Researcher: The target is a Bacillota transcriptional regulator containing an XRE-family helix-turn-helix domain: MDTIGQRIRYARKLSNLTISDVSKMTGLSPGNLSELENDKFAPSAHSLIAFRKAFHVHIDWILTGNPPIYLEECDKIQEEQPPYLTQQEKKLLKAFWSLDEEKKRDILGYINVVMNLSKKDE

The starting minibinder has 71 residues: SPMTRREQRDLVRATRIVDVSEELYREAIARGDSPESRRAARRALLAALSALATILEPLEKNPSVPEFIDQ

Folding the sequences together gives this model.
């Protein structure tokens, strides 16, 4: 994600929300949200505050791409609610646990090798 | 021992970042985005995979799927 609009779209997808959902939560029109996600114009301060509330993300991350992504609120409140996983995410994690220890280690090692090669290509 | 709610949340967030990053990478390829844009999307996906791998590494010795995933 290289642009503000791309990070807004990314935050919405991470929250598993549609444009319509975000419109209802923020009061921004669906057309306005679509244009913001496509970098047609920069978000106003009002829009950024609304996105922080809706997505639970740092405004600085939306504007600059610098981590961390998520606001850290009271951990007790967040810890009282079970996390939600999509069916695809459950499938991915269950597939990892279906592997024996050796294959788990091999998969994790492979990811690290690929990441190091990718960094060299930059 | 079972994962804390914080650990569960971190695993879920890292997994979702991989899933969304993969979707955006596939879309960038399908749209025919510039080579630079596609490389940026690929870097985001690989970074997401690395972050997920870091969370999974201490769990590799756990033989059973955590209960919250089966629900």
């Amino acid at each position: 994600m290289d642009t503000i609009g791309q990070r807004i779209r990314y935050a919405r997808k991470l929250s598993n929300l549609t444009i319509s959902d975000v419109s209802k939560m923020t009061g921004l029109s669906p057309g306005n949200l679509s244009e913001l996600e496509n970098d047609k114009f920069a978000p106003s301060a009002h829009s950024l505050i609304a996105f922080r509330k809706a997505f639970h993300v740092h405004i600085d991350w939306i504007l600059t791409g610098n981590p961390p992504i998520y606001l850290e609120e009271c951990d007790k409140i967040q810890e009282e609610q079970p996390p939600y996983l999509t069916q695809q995410e459950k499938k991915l994690l269950k597939a990892f646990w279906s592997l024996d220890e050796e294959k788990k280690r091999d998969i994790l090692g492979y990811i690290n090798v690929v990441m190091n090669l990718s960094k060299k290509d930059e | 021992s079972p994962m804390t709610r914080r650990e569960q949340r971190d695993l879920v967030r890292a997994t979702r970042i991989v899933d969304v990053s993969e979707e955006l990478y596939r879309e960038a390829i399908a749209r025919g985005d510039s080579p630079e844009s596609r490389r940026a999307a690929r870097r985001a996906l690989l970074a997401a995979l690395s972050a997920l791998a870091t969370i999974l590494e201490p769990l590799e010795k756990n033989p059973s799927v955590p209960e919250f995933i089966d629900q």

Where do they meet?

Modeller: The binder's first helix runs across target Tyr10, Leu14, Tyr70 and Glu89. Its second covers target Ile111, Val114 and Met115, and its closing loop gathers around target Trp97. All structures and outcomes here are computed predictions, untested by experiment.

Researcher: The first trial is S50L, in the second helix, where serine rests against target Met115. What happens?

Modeller: Predicted binding is about the same, so the starting design remains the parent, the best so far. Leucine also reaches target Ile111 and Asn112, without evident benefit.

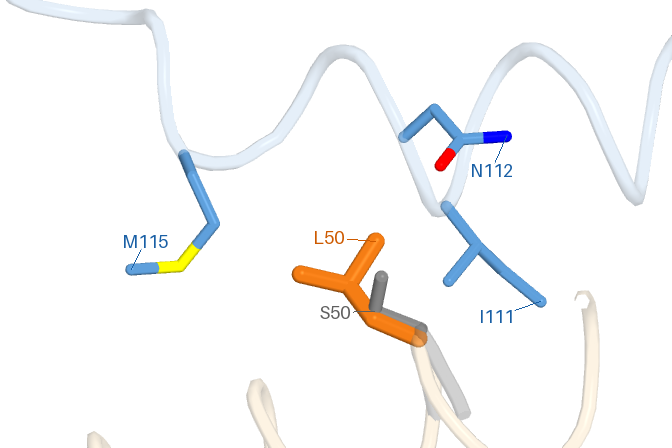
S50L with target Ile111, Asn112 and Met115, showing the old side chain in gray, the new in orange and target residues in blue. In every panel, a dashed line is a polar contact in that particular model; some don't hold up in repeat predictions, and the text doesn't count them.

Researcher: What about L46S? That leucine, a turn earlier, lies against target Val114 and Met115.

Modeller: Computed binding goes down sharply, and the binder has no reliable placement. Small, polar serine probably cannot cover this hydrophobic patch.

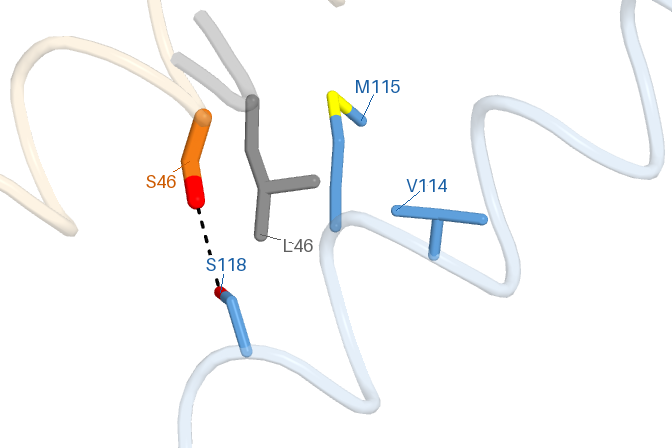
L46S with target Val114, Met115 and Ser118.

Researcher: And S50V, back at the serine touching target Met115?

Modeller: The predicted effect is neutral, and serine stays. Valine keeps that contact. Together with the leucine result, this suggests that extra hydrophobic bulk offers little here.

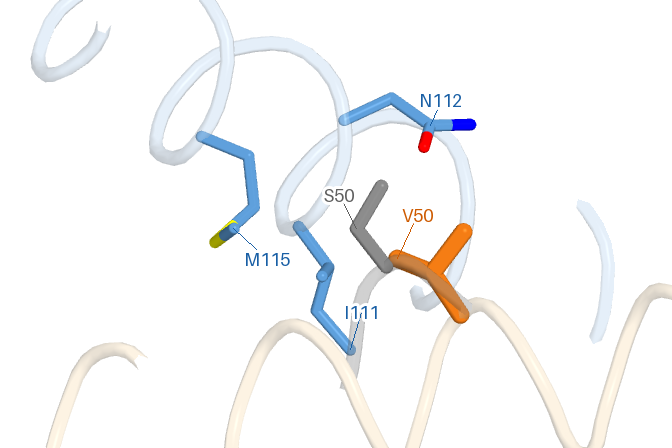
S50V with target Ile111, Asn112 and Met115.

Researcher: T15W replaces a first-helix threonine lying against target Glu89 and Leu93. How does it fare?

Modeller: It is a far poorer predicted binder, with no dependable bound arrangement. Tryptophan may be too large for the space between the helices.

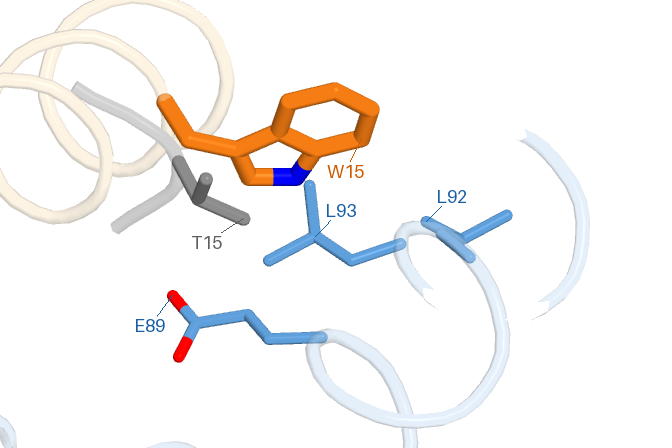
T15W with target Glu89, Leu92 and Leu93.

Researcher: In the loop, S64V changes a serine whose backbone hydrogen-bonds to target Trp97. What follows?

Modeller: Predicted binding is much weaker, and the complex becomes uncertain. Although the bond uses the backbone, branched valine may disfavor the loop shape that presents it.

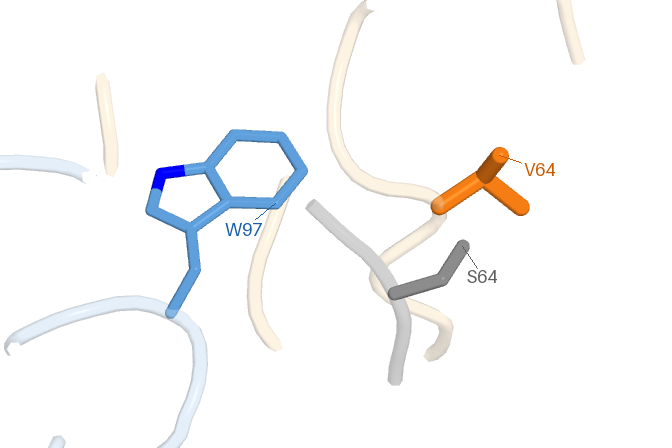
S64V with target Trp97.

Researcher: What does L49N do, where the second helix only grazes target Ile111?

Modeller: The predicted effect is strongly negative, leaving no trustworthy placement. So slight a contact hardly explains that. Leucine may support the binder's own fold, whereas asparagine is polar and suits helices poorly.

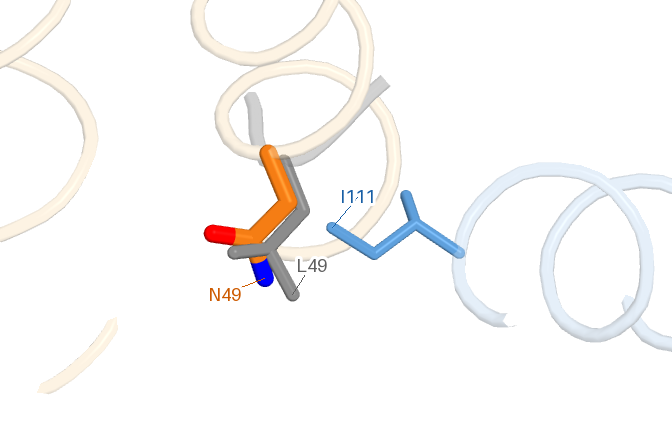
L49N laid onto the parent's pose, with target Ile111.

Researcher: P66G removes a loop proline that leans on target Trp97. Does it matter?

Modeller: Computed binding holds roughly steady, and the parent keeps proline. Glycine only brushes the tryptophan. Contacts shift elsewhere, with binder Val18 meeting target Leu92 and binder Ala53 leaving target Ile111, so gains may offset losses.

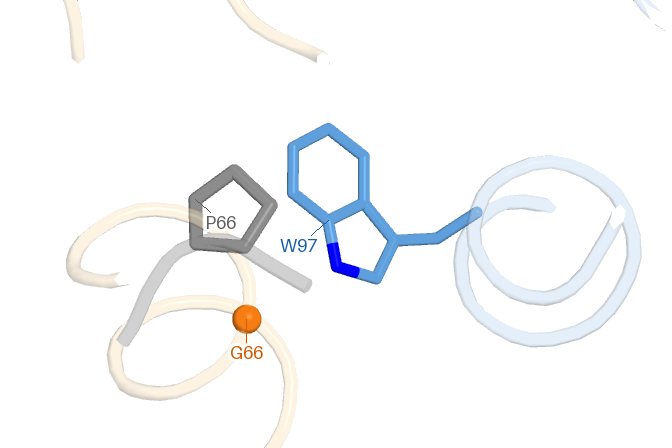
P66G with target Trp97.

Researcher: And I69Y? This loop isoleucine nestles among target Leu85, Leu93, Lys94 and Trp97.

Modeller: Predicted binding is far weaker, and tyrosine's contacts cannot be assigned with confidence. Its long ring and hydroxyl probably fit this largely hydrophobic pocket badly.

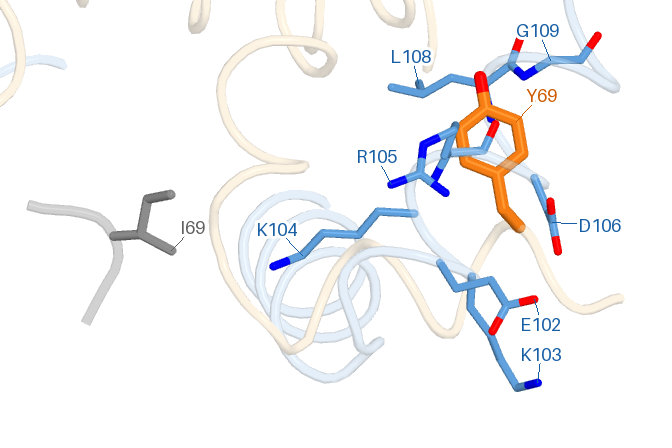
I69Y laid onto the parent's pose, with target residues including Lys104, Arg105 and Leu108.

Researcher: N62W changes a loop asparagine whose backbone hydrogen-bonds to target Trp97 and Lys104. What is the result?

Modeller: Computed binding goes up, and this becomes the parent. The new tryptophan keeps the backbone bond to target Trp97, though not to Lys104, and also packs against Trp97. Binder Leu11 now reaches that residue too, while binder Leu59 shifts to target Phe96 and Lys104. Better burial of this aromatic patch is the likely gain.

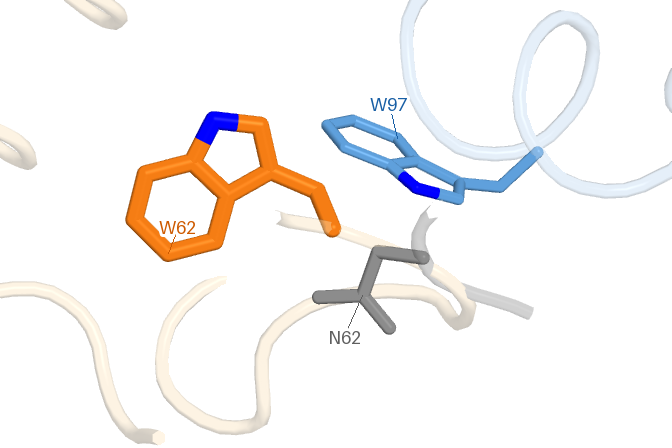
N62W with target Trp97.

Researcher: What about R16H, in the first helix? Arginine touches target Leu14, forms a salt bridge with target Glu89 and hydrogen-bonds to the backbone of target Tyr84.

Modeller: That variant is a poorer predicted binder. Histidine hydrogen-bonds to target Glu89 and the Leu14 backbone, but loses the salt bridge and the Tyr84 bond. It probably lacks the necessary reach and charge.

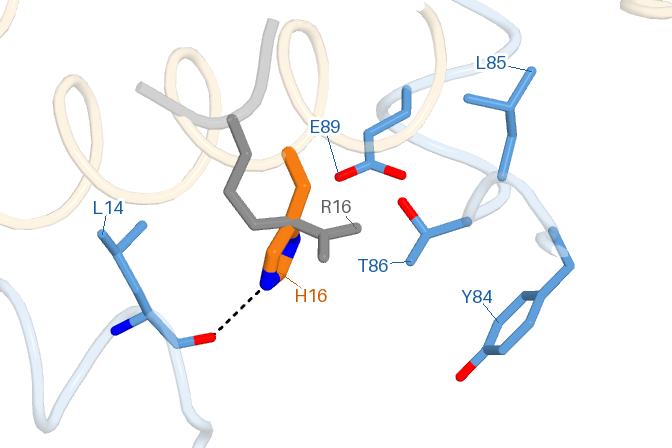
R16H with target Leu14, Tyr84 and Glu89.

Researcher: R13K alters another first-helix arginine, which lies against target Tyr70. How does lysine compare?

Modeller: Computed binding goes down steeply. Lysine still touches the tyrosine, while binder Arg16 loses contact with target Leu14. Arginine's flat end group may suit the ring better, but the contacts do not explain so large a drop.

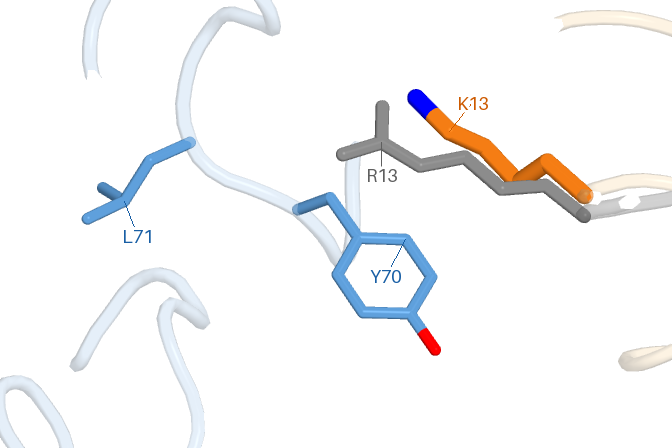
R13K with target Tyr70 and Leu71.

Researcher: And A47I, at a second-helix alanine just brushing target Met115?

Modeller: The predicted effect is large and negative. Isoleucine still only skims the methionine, and binder Leu11 and Leu59 lose target Trp97 and Phe96 respectively. The added bulk may disturb how the helices sit.

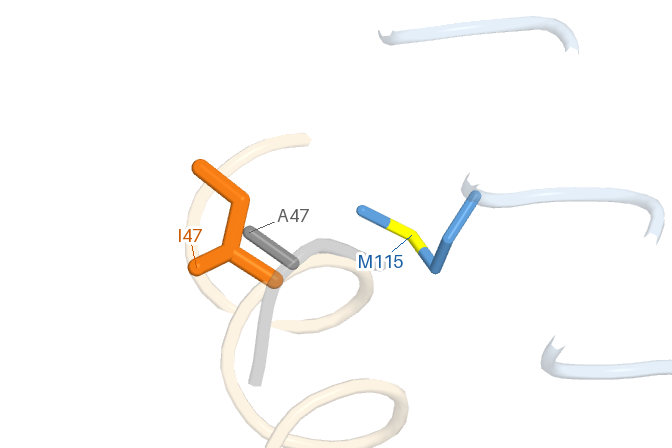
A47I with target Met115.

Researcher: L49I revisits a leucine that, in this parent, sits against target Ile111. What changes?

Modeller: Predicted binding is weaker. Isoleucine keeps that contact, but binder Leu56 and Leu59 part from target Leu108 and Arg105 respectively. Alongside the asparagine result, this suggests that shape matters as well as hydrophobicity.

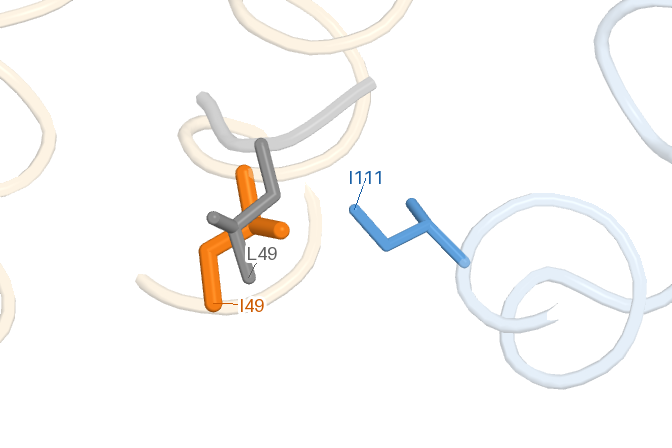
L49I with target Ile111.

Researcher: E36N replaces a second-helix glutamate with no consistent target partner. What comes of it?

Modeller: Computed binding is essentially unchanged, so the swap is not kept. Asparagine just grazes target Asp2, and the position is probably too peripheral to matter much.

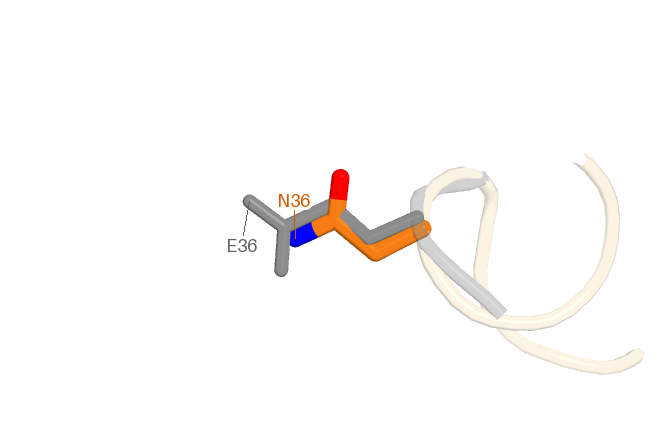
E36N, with no target residue near enough to draw.

Researcher: What about I17E, where the first helix's isoleucine contacts target Leu14?

Modeller: Predicted binding is stronger, and the swap joins N62W in the parent. Glutamate still touches target Leu14, and both packs against and hydrogen-bonds to target Tyr10 and Tyr70. Their hydroxyls are plausible partners for a carboxylate, which may outweigh the bond that binder Ser21 loses to Tyr10. Binder Arg9 and Arg13 also regain salt bridges with target Glu72.

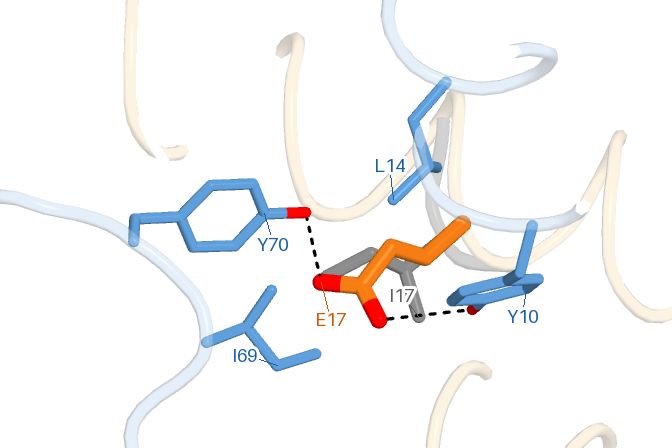
I17E with target Tyr10, Leu14, Ile69 and Tyr70.

Researcher: D19L changes a first-helix aspartate that hydrogen-bonds to target Gln88 and sits near target Glu89. What is the outcome?

Modeller: The predicted effect is positive, and the swap is carried forward. Leucine gives up the hydrogen bond but lies against target Gln88, Glu89 and Leu92. It probably helps by adding packing and removing repulsion between two negative charges.

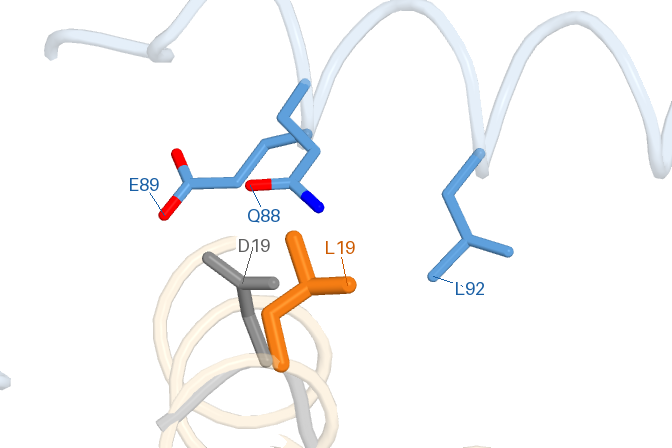
D19L with target Gln88, Glu89 and Leu92.

Researcher: P66G comes up again, with proline still resting on target Trp97. What happens in this parent?

Modeller: Here predicted binding is much weaker. Glycine again makes scant contact, but now binder Leu11 and Leu56 also lose target Trp97. This parent may depend more on proline's rigidity, though no single retained swap can be held responsible.

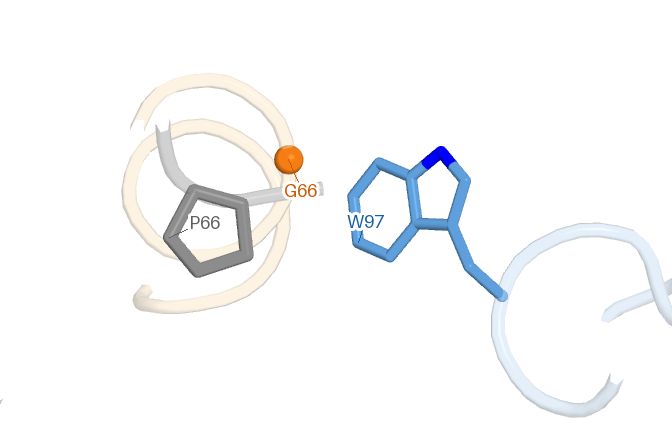
P66G beside target Trp97.

Researcher: And E17W? That glutamate touches target Leu14 and hydrogen-bonds to target Tyr10 and Tyr70.

Modeller: The result is a poorer predicted binder, so glutamate stays. Tryptophan contacts target Met1, Tyr10, Leu14 and Ile69 but makes neither hydrogen bond. With isoleucine also less favored, polar pairing seems to count for more here than hydrophobic coverage.

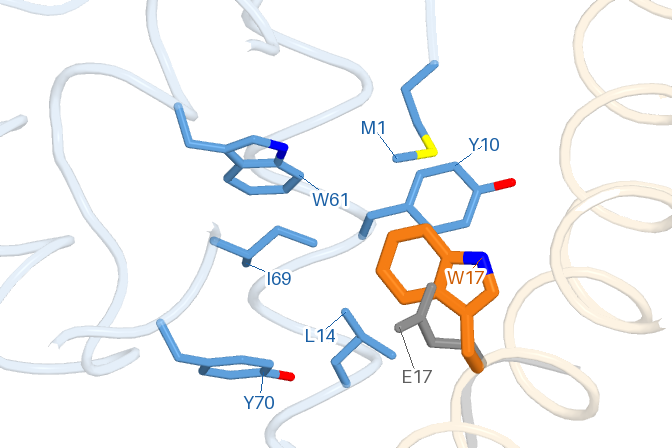
E17W with target Met1, Tyr10, Leu14, Ile69 and Tyr70.

Researcher: Which design is best overall?

Modeller: The one carrying I17E, D19L and N62W is a far better predicted binder than the start, with a confidently modelled interface: SPMTRREQRDLVRATREVLVSEELYREAIARGDSPESRRAARRALLAALSALATILEPLEKWPSVPEFIDQ

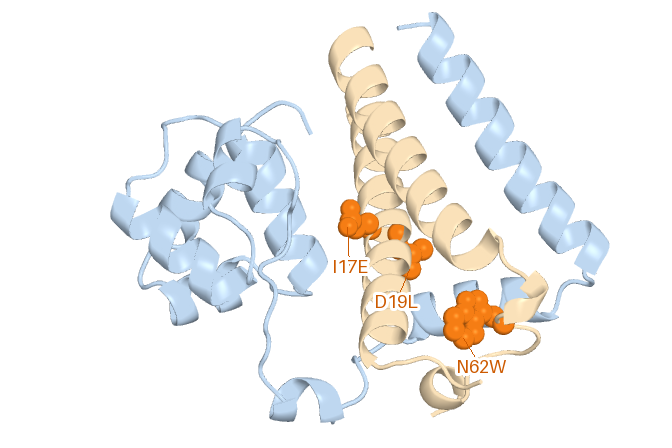
The whole final complex, with the target pale blue, the binder pale orange and side chains that differ from the start as orange spheres.

Researcher: So what does this target want from a binder?

Modeller: On the binder's first helix, the predictions favor glutamate at 17 to pair with target Tyr10 and Tyr70, and leucine rather than an acid at 19, beside target Glu89. They prefer arginine at 13, against target Tyr70 and Glu72, and at 16, linking target Glu89 and the Tyr84 backbone.

On the second helix, they favor leucines at 46 and 49 over target Ile111, Val114 and Met115. In the loop, they favor binder Trp62, Ser64 and Pro66 around target Trp97, with binder Ile69 tucked against target Leu85 and Leu93. Binder positions 36 and 50 tolerate the swaps tried.

The predictions argue against the bulkier side chains tried at binder positions 15, 47, 64 and 69, and against polar replacements at 46 and 49. Even conservative swaps such as R13K and L49I cost predicted binding, and glycine at 66 shows that a swap tolerated in one parent can be costly in another.